Scientist: This site on an arsenate reductase of the glutaredoxin family, from Cytophagales, mixes helical leucines with charged side chains and polar loops. A nanobody has to cover the greasy parts while giving partners to the polar groups it takes away from water.

The target sequence is MEFSNRQVTIFYKPEEKKDKNTYDLAMQLSEHILGIDVLKQKITETQLIEILNHLKRTPADLVDKSSDTYIKKYEGVDLTDDDWIKALTANPEMLFTPIVFFGKRGMLVDTPSRVLDLDPTHGFNDLKT

The starting nanobody is QVQLQESGGGLVQPGGSLRLSCAASGRSISNMLASWFRQAPGKEREFVAVALANTDKTFYADSVQGRFTVSRDDAKNTVYLQMNSLKPEDTAVYYCAIRQRATYGPGRTYWGQGTQVTVSA

This is the structural model for those sequences.
Amino acid sequence: MEFSNRQVTIFYKPEEKKDKNTYDLAMQLSEHILGIDVLKQKITETQLIEILNHLKRTPADLVDKSSDTYIKKYEGVDLTDDDWIKALTANPEMLFTPIVFFGKRGMLVDTPSRVLDLDPTHGFNDLKT
Amino acid sequence: QVQLQESGGGLVQPGGSLRLSCAASGRSISNMLASWFRQAPGKEREFVAVALANTDKTFYADSVQGRFTVSRDDAKNTVYLQMNSLKPEDTAVYYCAIRQRATYGPGRTYWGQGTQVTVSA
Repeated sequence: MEFSNRQVTIFYKPEEKKDKNTYDLAMQLSEHILGIDVLKQKITETQLIEILNHLKRTPADLVDKSSDTYIKKYEGVDLTDDDWIKALTANPEMLFTPIVFFGKRGMLVDTPSRVLDLDPTHGFNDLKT
Repeated sequence: QVQLQESGGGLVQPGGSLRLSCAASGRSISNMLASWFRQAPGKEREFVAVALANTDKTFYADSVQGRFTVSRDDAKNTVYLQMNSLKPEDTAVYYCAIRQRATYGPGRTYWGQGTQVTVSA
């Protein structure tokens, strides 16, 4: 998986309001946006490992603990990283979304407005009075 | 190049209202993302509100939802923040930010110098 310096990539569930709102806001960062519906475009174990490496996160960090599948099958279960990877690829609805990249900068987005922090020009550059 | 001038800040009692303005010059901001941020002393910058370009969509921080309204008047090249039901916790310097989307280049964010809002009991 390649992340262009000007491309925004969003892994999301389009029917969820948080994810739709994040997509709309992410479109404002770049003309070049790639939306990946994780429920329709099955993410492989290799792709998930690449995502984790770019985020510098563990597989457990990508578990949506509010999902029905997590609550019914995995709550209170202590899995290895490899087993979490298998669980996430087998149960894409359990993947925390949205996950957004702007170039190599990536983020798990719990609140749509946080996606603005991916923009390297967004910080206070020289806001002196 | 875009220059931004914020105005409308001041001292207000709790429950009061203020309207902030951010006037842009240099070029049209109609295709650019317009947002408000605030920074209280000793704290990191905090997102407040955003008005998307080319749509009526707006988004707000949970702490201001229902009390603040962001709007834009592209004919006047100006962005507004209507702040109602103000609380002491809203005390901060408020900054307007205008974001040009990445195309061939990385994009660009323009910031105003800020306007002080003080809400004191």

How do they meet?

Colleague: Every structure and every change in binding here is a prediction, not a measurement. The binder's L33 in CDR1, with V50, L52, K57 and F59 in CDR2, lies against the target helix carrying N21, D24, L25 and Q28. CDR3 follows the target backbone from L29 to E31 and also reaches target R6, D119 and T121. Framework aromatics cover target S113, L116 and the stretch around H122. This design is our initial reference.

Scientist: What does R99Y+R101D+G107L, all in CDR3, do?

Colleague: Predicted affinity is lower, so the reference stays. Binder R99 forms a salt bridge with target D119, and both arginines hydrogen-bond to target backbone. The variant sits differently: Y99 meets target T111, S113 and R114, L107 meets target L108 and D110, and D101 has no steady partner. Losing the arginines plausibly matters, but no single replacement is isolated.

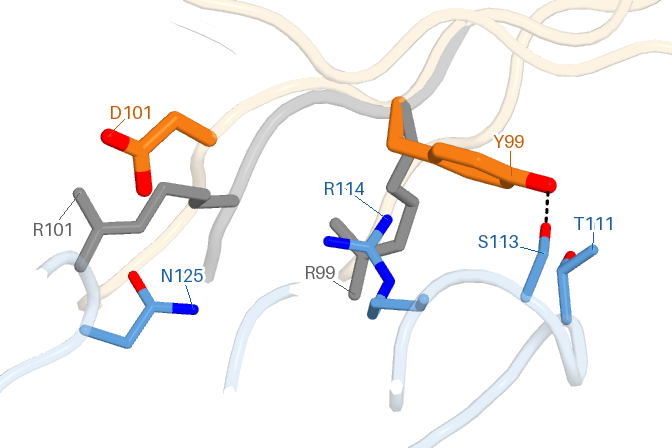
R99Y and R101D near target T111, S113, R114 and N125, with the old binder overlaid on the new pose, old side chains gray, new ones orange and target residues blue. Throughout, dashed lines are the polar contacts of just the one model drawn; the text goes by what most predictions agree on, which may be fewer bonds.

Scientist: And L33Q+T103Y, in CDR1 and CDR3?

Colleague: That pair is predicted to weaken binding greatly and is dropped. In the reference, L33 rests against target Q28 and T103 against target E31. The variant has no reliable placement, so we cannot tell whether the added polarity, the added bulk or both are responsible.

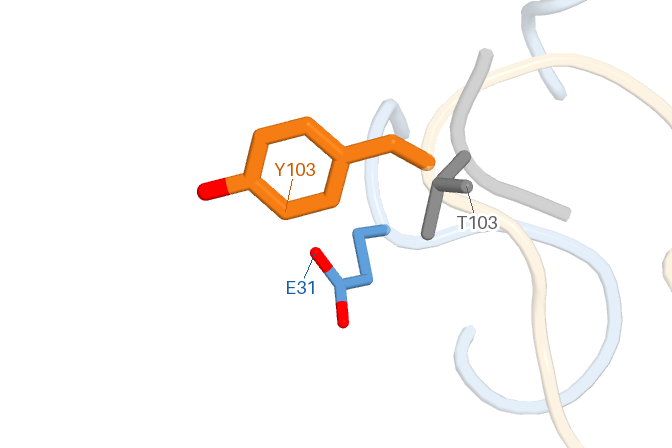
T103Y beside target E31.

Scientist: What about the subtler A102T+T103S in CDR3?

Colleague: Computed binding goes down, and neither is kept. Binder A102 pairs its backbone with those of target L29 and E31, whereas T102 here keeps only the E31 bond and leaves target F102. S103, a methyl group smaller than threonine, merely grazes target E31, and the neighboring Y104 loses its backbone bond to target R6. The loop appears to fit more loosely.

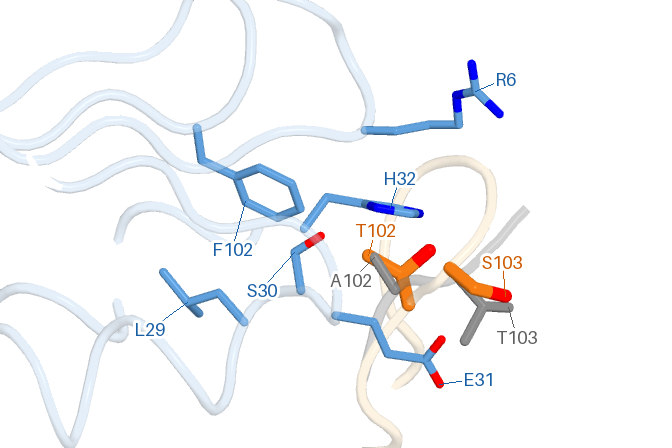
A102T and T103S among target R6, L29, S30, E31, H32 and F102.

Scientist: Suppose both loops receive a serine, with L33S+A102S.

Colleague: This is expected to be a weaker binder, so we keep the starting design. S33 still touches target Q28, and S102 retains both backbone bonds but leaves target F102. Elsewhere, binder F47 comes off target L116, and binder L52 off target L25. Reduced hydrophobic packing is a possible cause.

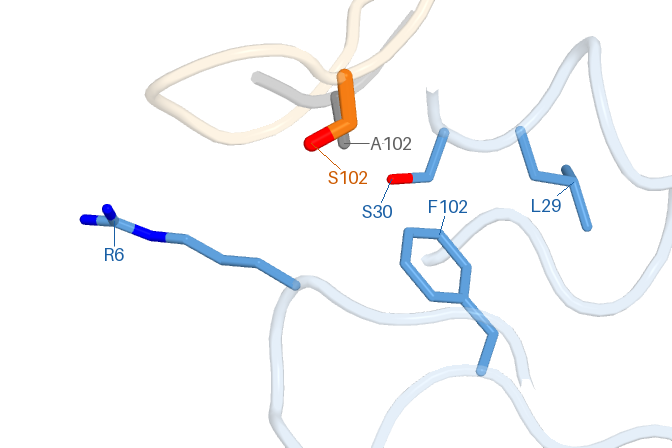
A102S with target R6, L29, S30 and F102.

Scientist: How does R108T in CDR3 fare alone?

Colleague: It is predicted to impair binding and is set aside. Either side chain only brushes target T121, so the effect seems indirect. Binder R99 gains a bond to the backbone of target Q28, but binder F47 and T109 lose their packing against target L116 and T121, respectively.

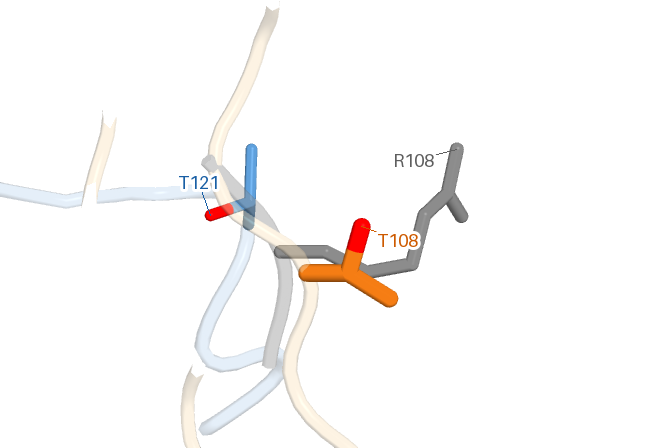
R108T near target T121.

Scientist: What happens with F59M in CDR2?

Colleague: Predicted affinity is higher, and this variant becomes the reference. F59 contacts target N21, while M59 reaches both N21 and L25. Binder K57 also gains a hydrogen bond to target N21. Methionine is hydrophobic but flexible, which may let it reach a leucine that the rigid ring misses in this setting.

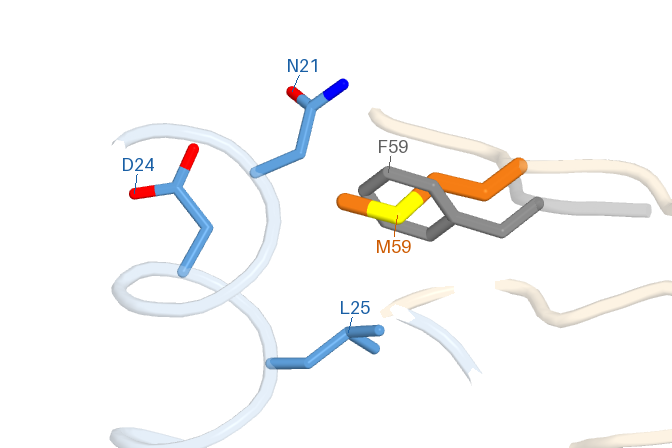
F59M beside target N21, D24 and L25.

Scientist: On that background, what does A102T+P106D do in CDR3?

Colleague: Computed binding goes up, and both replacements join M59 in the reference. This time T102 keeps both backbone pairings, adds another hydrogen bond to the backbone of target L29, and lies against target R6 and S30. Position 106 gives up target T121 and brings an acid near the positive target R6, though with little contact yet. Binder L33 trades target L116 for L25, which binder V50 leaves. Binder M59 reaches target P112, and binder R99 bonds to target T121. Since A102T also appears in an unfavorable pair, its value may depend on its neighbors, and neither replacement earns the credit alone.

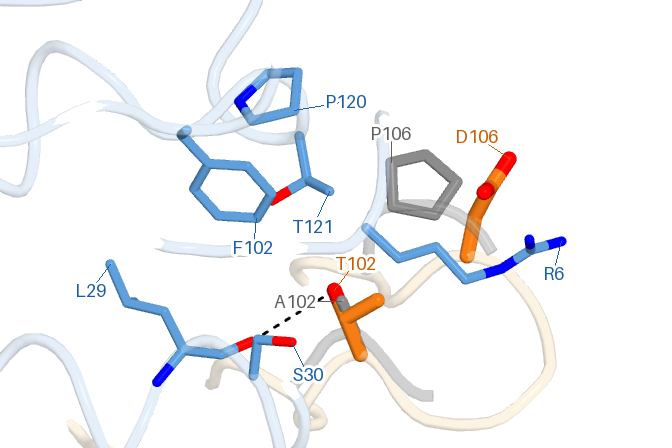
A102T and P106D among target R6, L29, S30, F102, P120 and T121.

Scientist: How about L33Y+R101Q+T102H?

Colleague: Predicted affinity is much lower, and the reference stands. No dependable pose emerges. In the reference, L33 fits against target L25 and Q28, R101 bonds to the backbone of target M27, and T102 sits close along the adjoining backbone. Two new rings might crowd these places, and glutamine lacks arginine's reach and charge, but that is conjecture.

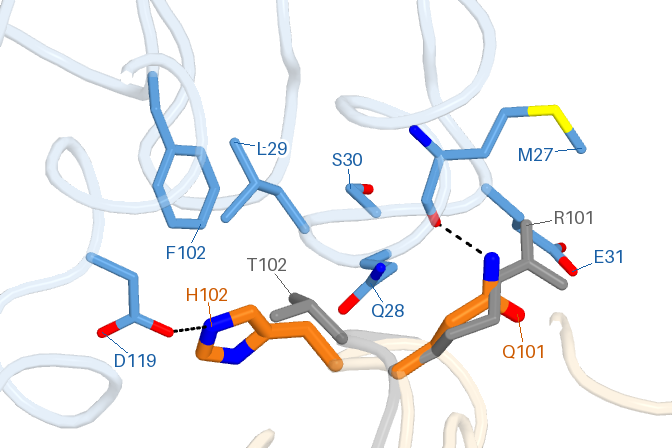
T102H and R101Q with target M27 through E31, F102 and D119.

Scientist: Further along CDR3, what of Y104D+G105I?

Colleague: It is predicted to impair binding severely and is discarded. I105 finds target F102, but D104 lacks the backbone hydrogen bond that Y104 makes to target R6. The recently gained contacts of binder L33, M59 and R99 also disappear, which suggests a disturbance well beyond the replaced residues.

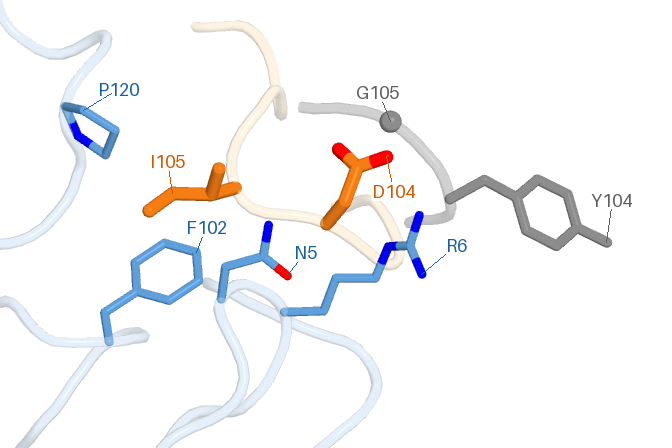
G105I and Y104D near target N5, R6, F102 and P120, with the old binder overlaid on the new pose.

Scientist: And T109Y, toward the base of CDR3?

Colleague: Computed binding goes down, so threonine stays. T109 hydrogen-bonds to target T121 and H122 and also packs against them, while tyrosine preserves only the packing. Its hydroxyl probably sits too far from the backbone to serve the same partners. Binder T102 and Y104 also lose contacts with target R6.

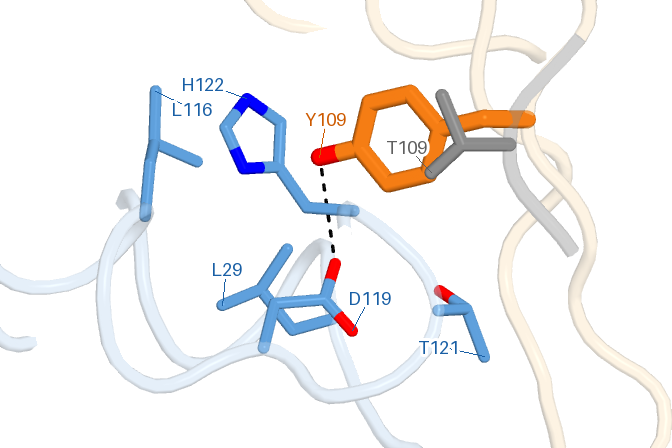
T109Y among target L29, L116, D119, T121 and H122.

Scientist: What if the CDR2 phenylalanine returns, as part of M59F+T103S?

Colleague: That variant is expected to be a far weaker binder and is not adopted. In the reference, M59 touches target N21, L25 and P112, while T103 rests on target E31 and bonds through its backbone to target H32. The variant cannot be placed with confidence, so contacts do not explain such a large effect.

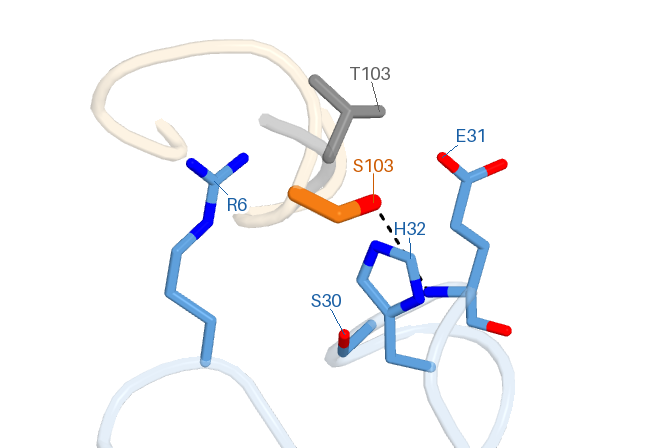
T103S with target R6, S30, E31 and H32.

Scientist: What comes of L52K+T103Y, in CDR2 and CDR3?

Colleague: Computed binding goes down sharply, leaving the reference as it is. Again the pose is uncertain. Binder L52 normally covers target D24, L25 and Q28, and although lysine might pair with the aspartate, its charge would suit the leucine poorly. Both variants containing T103Y fare very badly, but neither isolates it.

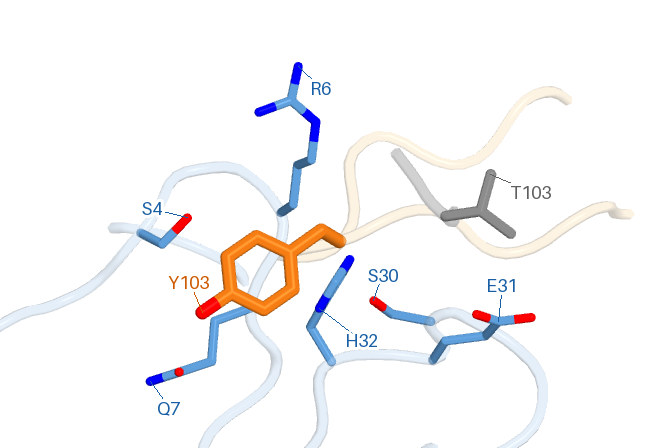
T103Y near target S4, R6, Q7, S30, E31 and H32, with the variant overlaid on the earlier pose.

Scientist: What does G105I do by itself?

Colleague: It is predicted to weaken binding, so the reference is unchanged. Glycine lightly touches target R6, and isoleucine finds no lasting partner. Despite some new packing elsewhere, binder M59, R99 and T102 lose contacts with target P112, T121 and R6, respectively. A branched residue restricts the backbone more than glycine, which may reshape this version of the loop.

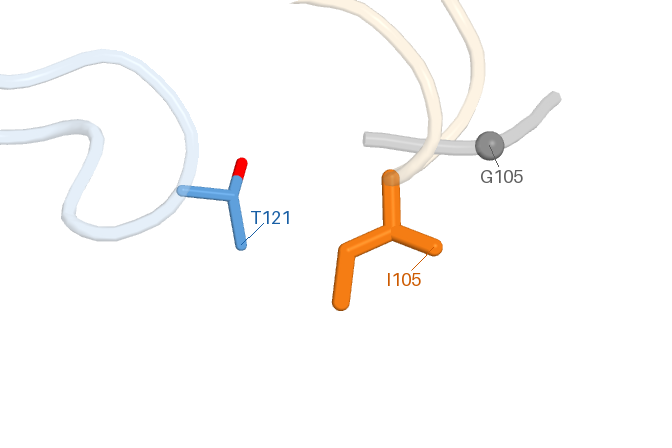
G105I and target T121, with the old binder overlaid on the new pose.

Scientist: And removing the neighboring ring with Y104A?

Colleague: Predicted affinity is far lower, and tyrosine is retained. The hydrogen bond to target R6 vanishes, as does the one from binder T103 to target H32. Both use the binder's backbone, which alanine still supplies, so the ring may help hold the loop in a shape that presents it.

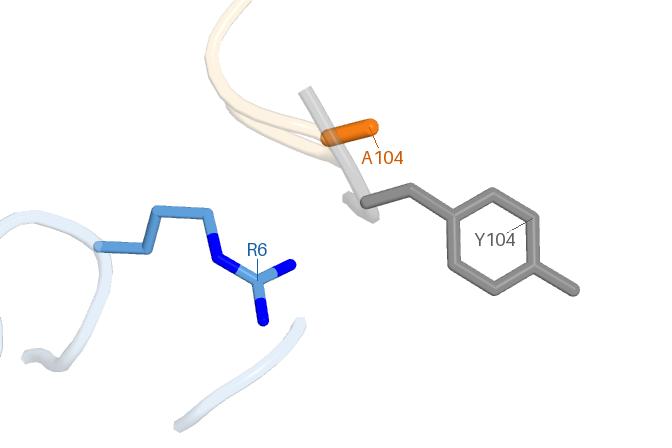
Y104A beside target R6.

Scientist: What about an acid there, Y104D alone?

Colleague: This is expected to be a weaker binder than the reference, which stays. One might imagine a salt bridge with target R6, but D104 makes no consistent target contact and loses the backbone bond. That also fits a shaping role for tyrosine, though the contacts leave unclear why aspartate costs less than alanine.

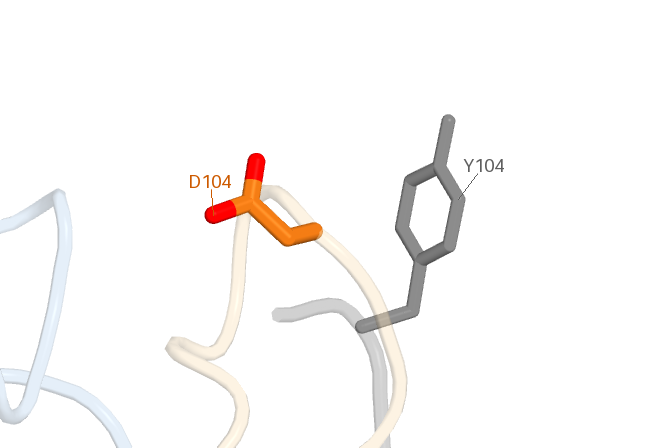
Y104D with the old binder overlaid on the new pose and no target residue close enough to draw.

Scientist: How does the combination M59F+T103S+G105I behave?

Colleague: It is predicted to strengthen binding and becomes the reference. F59 keeps target N21 and P112 but gives up L25. S103 preserves threonine's contacts with target E31 and H32, and I105, like glycine, only skims target R6. These contacts do not account for the gain. Against the same reference, M59F+T103S and G105I are each unfavorable, so the effects are not additive. Perhaps positions 103 and 105 accommodate each other within the loop.

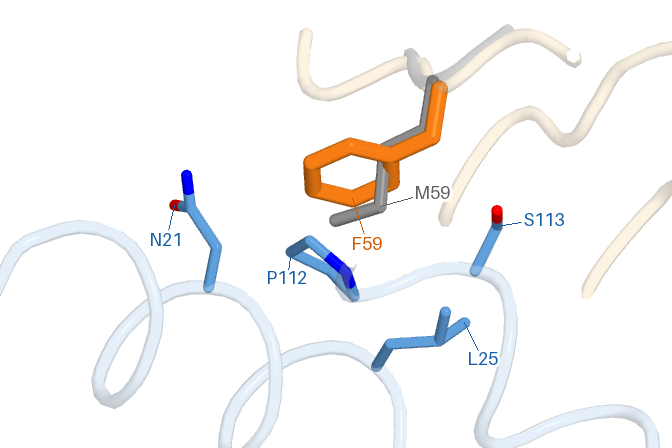
M59F among target N21, L25, P112 and S113.

Scientist: And L33F+L52M+Y104F, one replacement in each CDR?

Colleague: Together they are predicted to impair binding greatly, and none is kept. No trustworthy pose is available. Both binder leucines ordinarily meet target L25 and Q28, so shape may matter there as well as hydrophobicity. Loss of the tyrosine hydroxyl could also contribute.

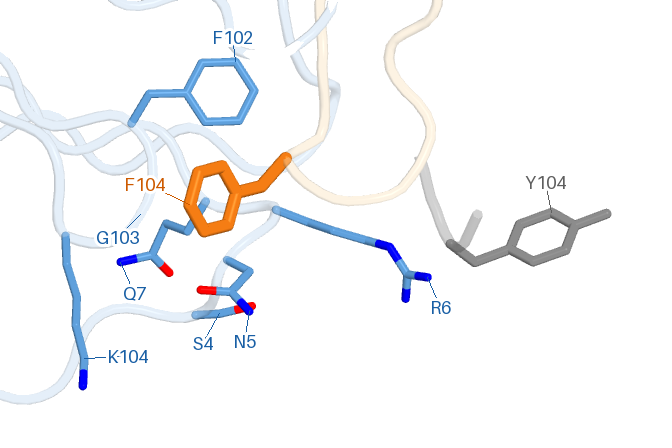
Y104F near target S4 through Q7 and F102 through K104, with the variant overlaid on the earlier pose.

Scientist: Which design comes out best overall?

Colleague: It is the reference reached through M59F+T103S+G105I, whose predicted affinity is much higher than that of the starting nanobody. Position 59 is back to phenylalanine, so the net change is A102T+T103S+G105I+P106D, all in CDR3. Its interface is confidently modelled, and binder D106 now forms a salt bridge with target R6.

Its sequence is QVQLQESGGGLVQPGGSLRLSCAASGRSISNMLASWFRQAPGKEREFVAVALANTDKTFYADSVQGRFTVSRDDAKNTVYLQMNSLKPEDTAVYYCAIRQRTSYIDGRTYWGQGTQVTVSA

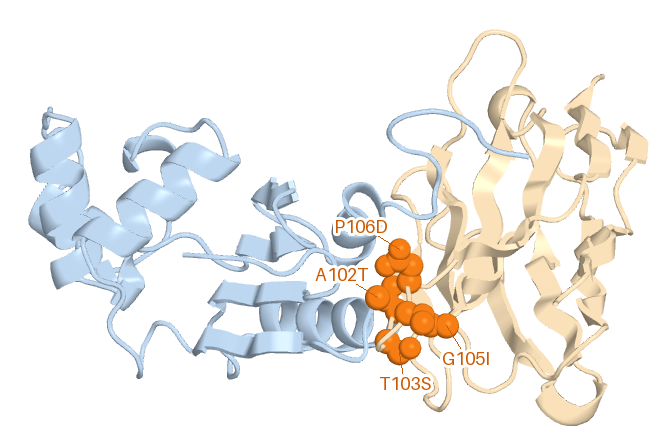
The whole final complex, with the target pale blue, the binder pale orange and side chains that differ from the start as orange spheres.

Scientist: So what does this target want from a binder?

Colleague: The predictions favor hydrophobic cover on the helices and well-placed polar partners along the loops. On the helices, that means binder leucines at 33 and 52 against target L25 and Q28, binder F47 and V50 over target L116, and binder K57 paired with target D24. Binder position 59 takes methionine or phenylalanine, depending on the CDR3 sequence.

In CDR3, they favor R99 for the charge of target D119, R101 for the backbone of target M27, and a compact residue at 102 that pairs with the backbone of target L29 and E31. Single replacements support keeping binder Y104, R108 and the short, hydrogen-bonding T109. Binder T102 is favored together with D106, the acid facing target R6, while S103 and I105 are favored together alongside F59.

The predictions argue against alanine or aspartate at binder position 104 and tyrosine at 109. Less directly, because the evidence comes from combinations, they discourage replacing the two leucines or the arginines at 99 and 101, and putting rings at 102 or 103. They favor judging loop replacements together, with attention to whether the backbone hydrogen bonds survive.